# Mutating a minibinder against a DUF2971 protein

The target was a DUF2971 domain-containing protein from Eubacteriales, possibly a single domain of it: MMSKVPFAEYKIGFEKFLKSESGTIYVQCKTFNEALYELQELMKMVDFEKFHALSYSTSDRLYYWNFYKENTIFCLTDRGSTFTHIKHVREKGGKVFSCKGFEKRMKYFMYIDGKEGSTK

The starting design was a minibinder of 70 residues: QVILTLRQERSYQRIMRRFSREFNAGLMTPEELKRRIEEAGLFEGFTEEQKEAVIEAFKITRAQVEALQQ

Structure prediction before any mutation:
Amino acid sequence: MMSKVPFAEYKIGFEKFLKSESGTIYVQCKTFNEALYELQELMKMVDFEKFHALSYSTSDRLYYWNFYKENTIFCLTDRGSTFTHIKHVREKGGKVFSCKGFEKRMKYFMYIDGKEGSTK
Amino acid sequence: QVILTLRQERSYQRIMRRFSREFNAGLMTPEELKRRIEEAGLFEGFTEEQKEAVIEAFKITRAQVEALQQ
Repeated sequence: MMSKVPFAEYKIGFEKFLKSESGTIYVQCKTFNEALYELQELMKMVDFEKFHALSYSTSDRLYYWNFYKENTIFCLTDRGSTFTHIKHVREKGGKVFSCKGFEKRMKYFMYIDGKEGSTK
Repeated sequence: QVILTLRQERSYQRIMRRFSREFNAGLMTPEELKRRIEEAGLFEGFTEEQKEAVIEAFKITRAQVEALQQ
């Protein structure tokens, strides 16, 4: 039951997903393991550039997640990440994605890019 | 659980990023880093275990930066 693994188009998918969300994706990590491991693996997939070395480190995510626990939202942009409380996102009507929801949307945009954006 | 304003969240992030840069540059010991974070009010609401986990993570991050260093 293996589909073909999407190619190294995760970065393009992430960029299109960002654009569809007006430049900021809000991800909720309800557990420490999601904040430390699951989100980090997703960010590695998109080659979230030189900021990634510090963003992938334990220090930033440990501090930020411990601030609000499950109510922590990581705000992902093309220039890095910030954190906030979910209340601030809801007050401005922002969409909140789980790690799984983020992965699904990223893969959707990768699939569409493979159909629409590829040139031979 | 205290919810910061958006302005406070941005301020906290800027201060923590400055401390991270200074720590990675070797300008403070782990003990000085902890004290400076506490003095800045950025550990309000943290248990001692949480504070030590954060400091340990900074130490690991500095080691990673040093391994990549010019």

The site had two neighboring parts. Target residues Tyr63, Tyr64, Phe67 and Tyr68 formed an aromatic helical surface, while a strand from Ser81 to His85, followed by the helical His88, offered hydrogen-bonding groups. The binder met them with its N-terminal loop, helix 1, helix 3 and the loop leading into helix 3.

All structures and binding effects described here were computed, and none was measured. Each mutant was made from the best design so far and compared with it.

Mutant 1. Arg17Asn shortened a residue in binder helix 1 that hydrogen-bonded to the backbone of target Ser81. Predicted affinity decreased. Asn17 only grazed target Asp60, and binder Phe46 lost contact with target Phe67. Asparagine was probably too short to reach the strand.

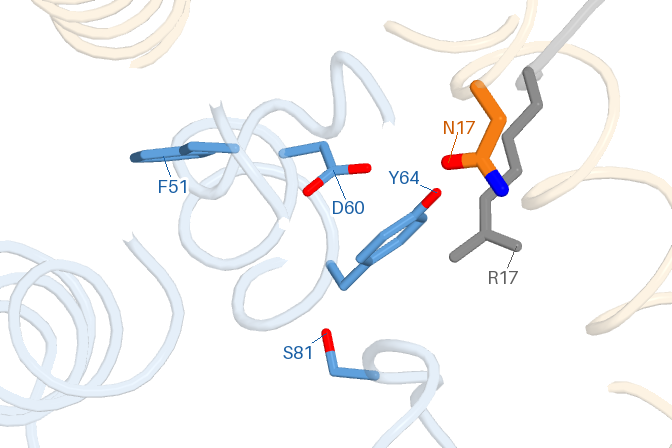
Arg17Asn, with the old side chain in gray, the new one in orange, and target Phe51, Asp60, Tyr64 and Ser81 in blue. Each close-up shows one of several predicted models, with close polar atoms joined by dashes; the text follows the consensus of the predictions, so the two can differ.

Mutant 2. Ile3Trp enlarged a residue in the binder's N-terminal loop that rested against target His85 and His88. The mutant scored far below the starting design. It could not be placed reliably on the target, so its contacts were unknown, but the indole may have been too bulky beside the histidines.

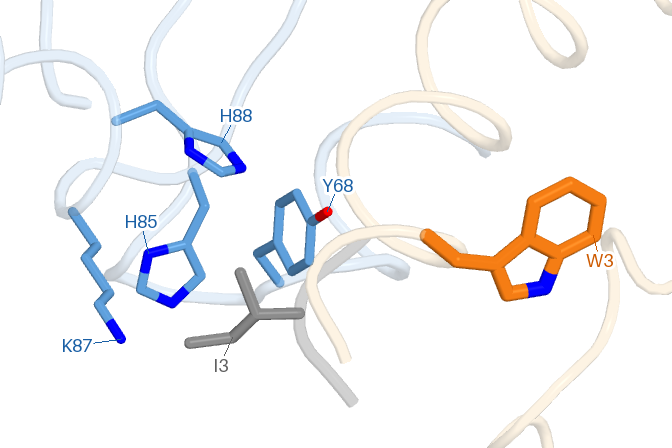
Ile3Trp laid onto the earlier pose, near target Tyr68, His85, Lys87 and His88.

Mutant 3. Glu9Thr changed a helix 1 residue that hydrogen-bonded to target Tyr68 and Thr84 and to the backbone of His85. It came out behind in the prediction. Thr9 touched target Phe83 but made none of those bonds, and binder Leu4 and Leu6 lost their contacts with target His88. Gains elsewhere, including a hydrogen bond from binder Gln13 to target Thr82, apparently did not compensate.

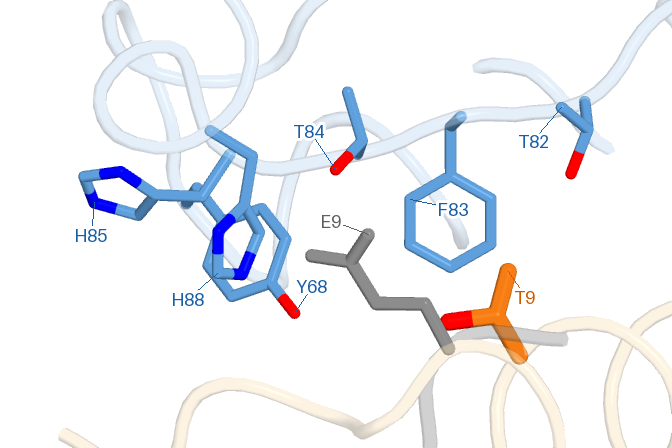
Glu9Thr with target Tyr68, His88 and the stretch from Thr82 to His85.

Mutant 4. Leu4Val trimmed a binder loop residue whose side chain lay against target Phe67 and whose backbone hydrogen-bonded to target Tyr68 and His88. Predicted affinity decreased sharply, and no dependable pose emerged. Valine is shorter and branches nearer the backbone, which may have made it hard to reach the ring while keeping those bonds.

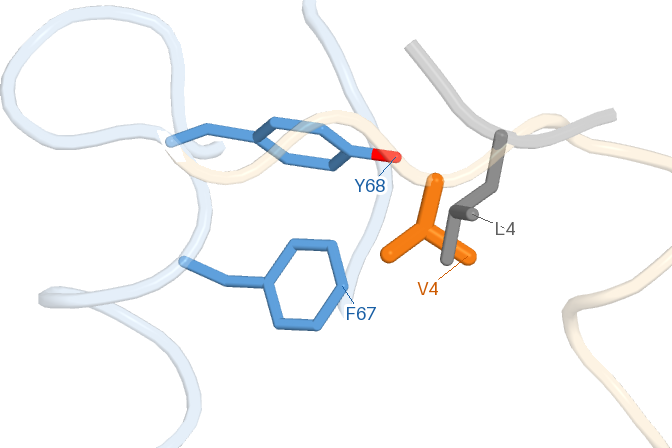
Leu4Val superimposed on the earlier pose beside target Phe67 and Tyr68.

Mutant 5. Leu4Ile kept the size of the binder side chain on target Phe67 but moved its branch point. This was predicted to destabilize the complex severely, and the binder's placement was uncertain. Together with valine, it suggested that hydrophobicity was not enough here and that the loop tolerated branching at the beta carbon poorly.

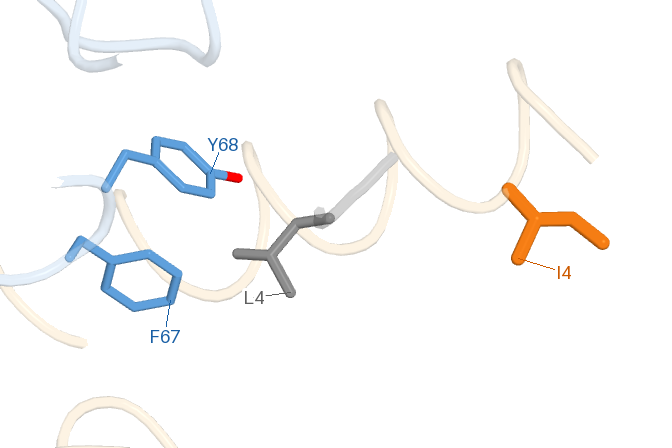
Target Phe67 and Tyr68 with Leu4Ile laid onto the earlier pose.

Mutant 6. Phe46Lys put a charge in the loop before binder helix 3, where the ring had nestled against target Tyr63, Asn66 and Phe67. The mutation was expected to hurt binding. Lys46 retained only Phe67, and binder Phe43 came off target Tyr63, although binder Gln64 gained a hydrogen bond to target Thr58. A flexible, charged chain probably covered the aromatic surface less well than a ring.

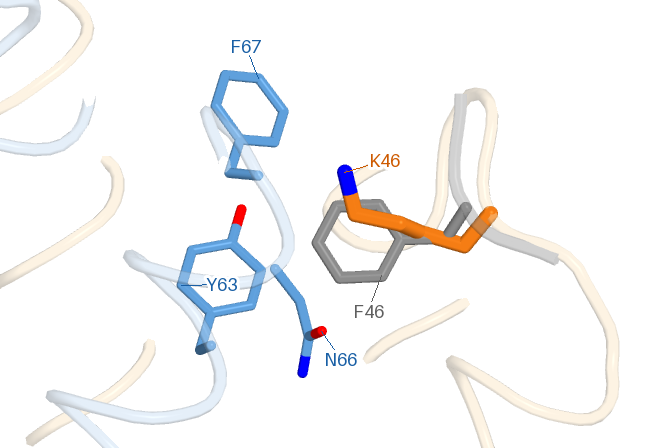
Phe46Lys beside target Tyr63, Asn66 and Phe67.

Mutant 7. Gln13Tyr introduced a ring in binder helix 1, where glutamine touched target Tyr64 and Thr82 and hydrogen-bonded to the backbone of Ser81. The mutant fell far behind in the prediction. There was no trustworthy pose to inspect, though a rigid phenol seemed unlikely to fit the same space and reproduce that bond.

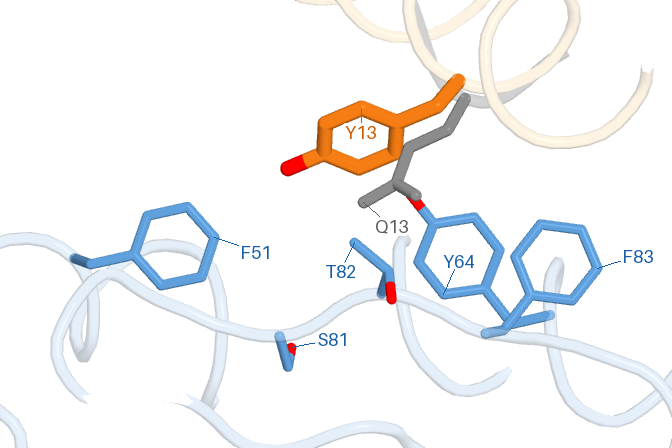
Gln13Tyr overlaid on the earlier pose, with target Phe51, Tyr64, Ser81, Thr82 and Phe83.

Mutant 8. Gln1Phe replaced the binder's first residue, which lay against target Phe67 and hydrogen-bonded to its backbone. A large decrease in predicted affinity followed, with the binding geometry unresolved. Phenylalanine can stack on other rings, but its side chain cannot make glutamine's hydrogen bond, which may have mattered more.

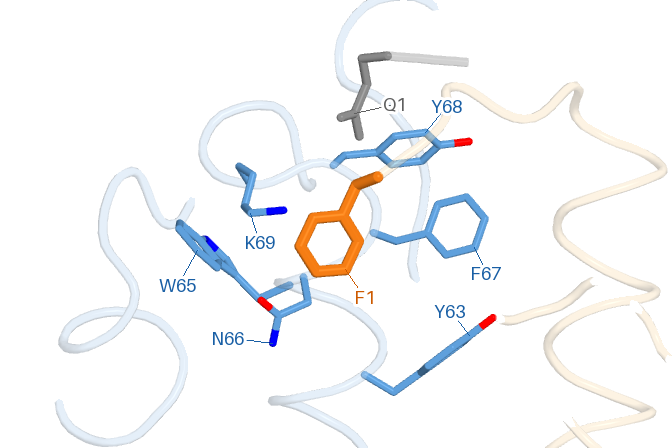
Gln1Phe laid onto the earlier pose, near target Tyr63 and the stretch from Trp65 to Lys69.

Mutant 9. Glu9Tyr exchanged the binder carboxylate linking target Tyr68, Thr84 and His85 for a phenol. It scored far below the starting design and gave no reliable pose. A single hydroxyl on a large ring probably could not serve the same closely spaced partners.

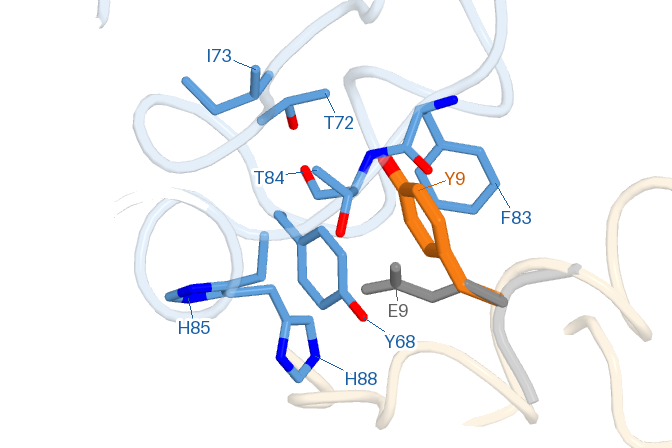
Glu9Tyr on the earlier pose, among target residues including Tyr68, Phe83, Thr84 and His85.

Mutant 10. Gln13Glu turned the binder amide next to target Tyr64, Ser81 and Thr82 into an acid of similar shape. The change was expected to hurt binding badly, and the new contacts could not be established. If glutamine donated its hydrogen bond to the carbonyl of target Ser81, a charged glutamate would have had no hydrogen to offer.

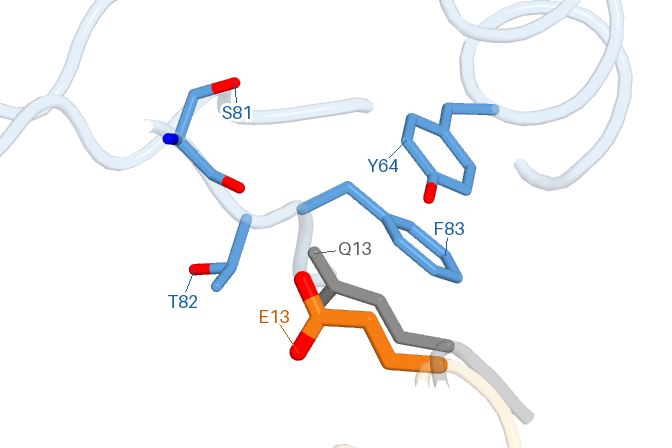
Gln13Glu superimposed on the earlier pose beside target Tyr64, Ser81, Thr82 and Phe83.

Mutant 11. Glu9Gln made the opposite exchange, acid to amide, at the binder residue bonded to target Tyr68, Thr84 and His85. Predicted affinity decreased steeply, leaving no clear pose. Those target groups can all donate hydrogen bonds, so they plausibly preferred a carboxylate, which accepts through both oxygens. The contacts did not explain why threonine had cost less.

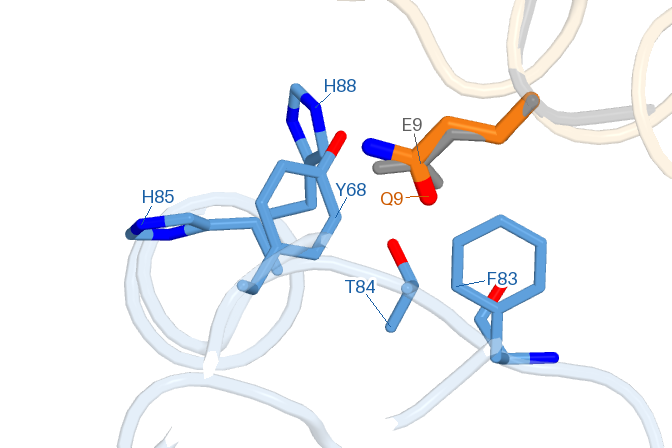
Glu9Gln on the earlier pose, with target Tyr68, Phe83, Thr84, His85 and His88.

Mutant 12. Gln13Met placed a flexible, nonpolar chain where the binder's glutamine met target Tyr64, Thr82 and the Ser81 backbone. It was predicted to destabilize the complex greatly, and its position on the target remained uncertain. Methionine may have covered a polar backbone group without giving it a partner.

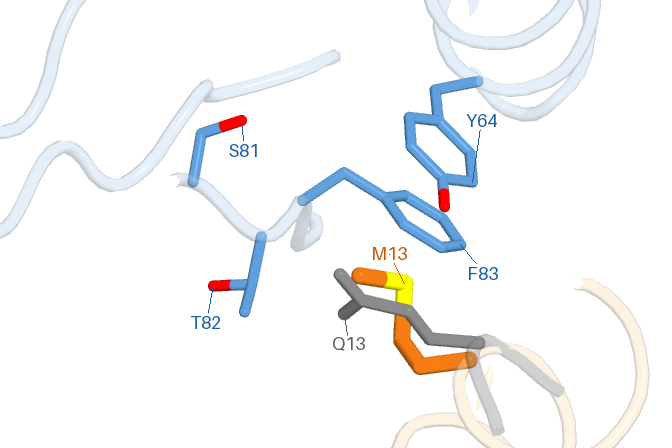
Target Tyr64, Ser81, Thr82 and Phe83 with Gln13Met overlaid on the earlier pose.

Mutant 13. Ile3Glu brought a negative charge to the binder loop position that leaned on target His85 and His88. The mutant scored far below the starting design. Glu3 formed a salt bridge with target Lys87 but left both histidines, and binder Leu4 lost its backbone bond to target His88. An exposed ion pair competes with water and was probably poor payment for the fit of isoleucine.

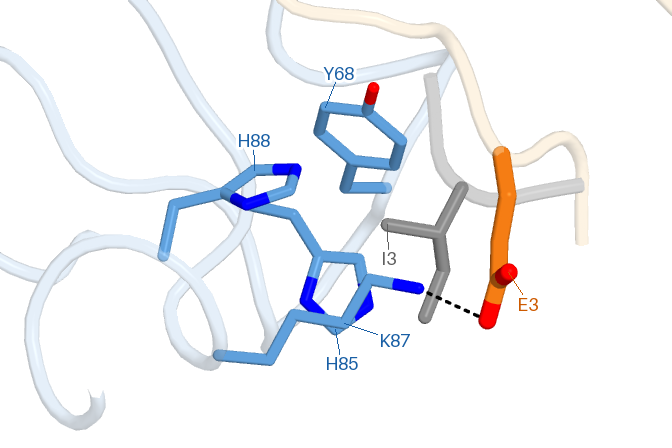
Ile3Glu near target Tyr68, His85, Lys87 and His88.

Mutant 14. Gln13Ala cut the binder side chain that reached target Tyr64, Ser81 and Thr82 down to a methyl group. It came out behind in the prediction, though by less than the other mutations at this position. Ala13 lost the hydrogen bond and only brushed Tyr64 and Thr82. Leaving a gap was perhaps less costly than filling it with mismatched chemistry.

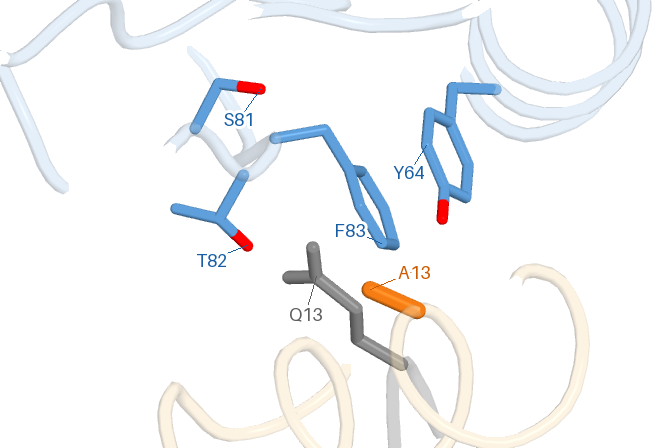
Gln13Ala beside target Tyr64, Ser81, Thr82 and Phe83.

Mutant 15. Glu9Pro put a cyclic residue into binder helix 1 in place of the acid bonded to target Tyr68, Thr84 and His85. The decrease in predicted affinity was large, and no convincing pose was found. Proline lacks both the carboxylate and a backbone NH, so it may have disturbed the helix as well as the polar contacts.

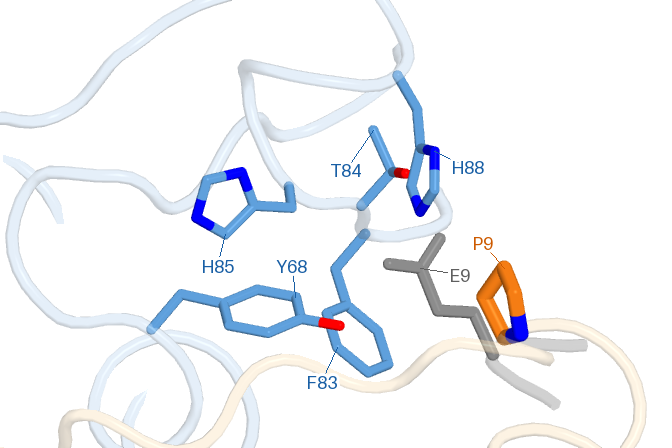
Glu9Pro laid onto the earlier pose, near target Tyr68, Phe83, Thr84, His85 and His88.

Mutant 16. Val54Ile added one carbon to a residue in binder helix 3 that touched target Tyr63. Predicted affinity increased, and this mutant replaced the starting design as the best design so far. Ile54 reached target Leu62 as well as Tyr63. Farther along the helix, binder Ile60 packed against target Thr58, while Thr61 and Gln64 hydrogen-bonded to it. The extra nonpolar bulk probably helped the helix settle onto the target.

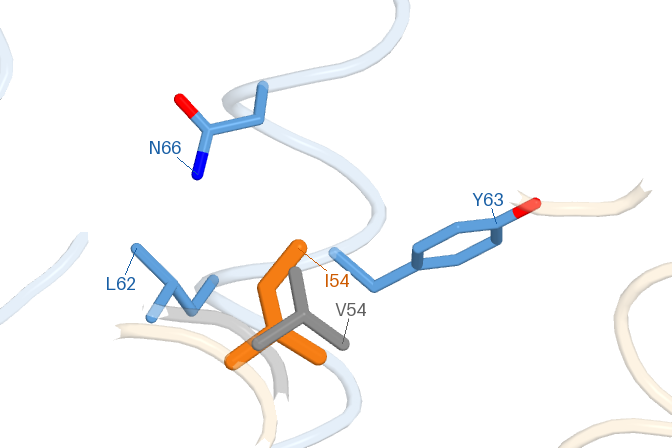
Val54Ile with target Leu62, Tyr63 and Asn66.

Mutant 17. Leu42Asn, added on top of Val54Ile, made a residue in the loop before helix 3 polar. The leucine's backbone had hydrogen-bonded to target Tyr63. The mutation was predicted to stabilize the complex and was carried forward. Asn42 itself had no lasting contact with the target, but the binder shifted. Its Tyr12 gained packing against target Tyr63 and Phe83 and a hydrogen bond to the Tyr63 backbone. Meanwhile, binder Arg17 lost its links to target Asp60 and Ser81, and binder Phe46 left target Tyr63. The benefit seemed to come from the new pose, though the contacts did not reveal why it moved.

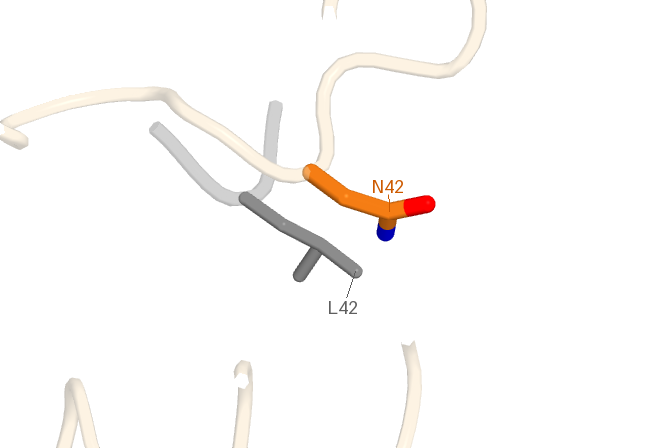
Leu42Asn with the old binder laid onto the new pose and no target residue close enough to draw.

Mutant 18. Ala57Phe, made in the double mutant, enlarged a helix 3 residue that now sat against target Phe67. It scored far below the best design so far and was dropped. Phe57 touched target Tyr63, Asn66 and Phe67, but binder Ala53 lost contact with Phe67, and binder Gln1 lost its packing on target Tyr68 and its bond to His85. The ring may have acted as a wedge where a methyl had allowed a close approach.

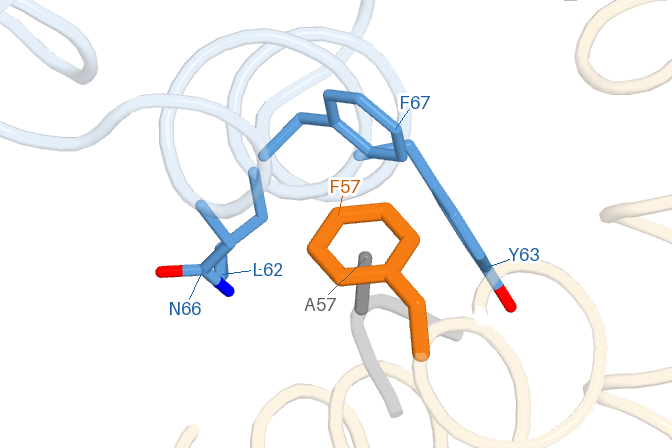
Ala57Phe beside target Leu62, Tyr63, Asn66 and Phe67.

The best design overall carried Val54Ile and Leu42Asn and came out far ahead of the start, with a confidently predicted interface: QVILTLRQERSYQRIMRRFSREFNAGLMTPEELKRRIEEAGNFEGFTEEQKEAIIEAFKITRAQVEALQQ

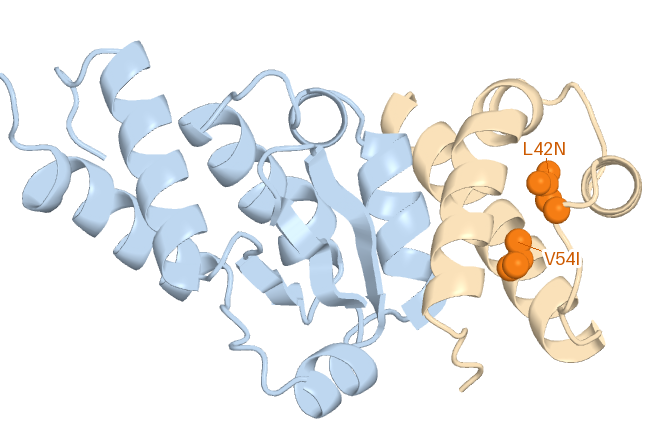
The final complex, with the target in pale blue, the binder in pale orange, and the Leu42Asn and Val54Ile side chains as orange spheres.

Around the target's strand, the predictions favored precise polar chemistry: a carboxylate at binder position 9 for target Tyr68, Thr84 and His85, and glutamine at position 13 beside target Tyr64 and Thr82. In the binder's N-terminal loop, they favored a polar Gln1, an aliphatic Ile3 against target His85, and leucine at position 4 against target Phe67. These preferences were tested only in the starting design, but all five residues remained in the final interface.

On the target's aromatic helix, the predictions favored close packing. In the final pose, binder Ala53, Ile54 and Ala57 gathered around target Phe67, while binder Tyr12, Met16 and Phe58 lay against target Tyr63, and binder Thr61 and Gln64 hydrogen-bonded to target Asn66. Of these, only positions 54 and 57 were varied, with isoleucine and alanine preferred. Position 42 did better as asparagine, even without a steady contact of its own. The changes to avoid were large rings at binder positions 1, 3, 9, 13 and 57, beta branching at 4, swaps between acid and amide at 9 and 13, and charges in place of the packing residues at 3 and 46.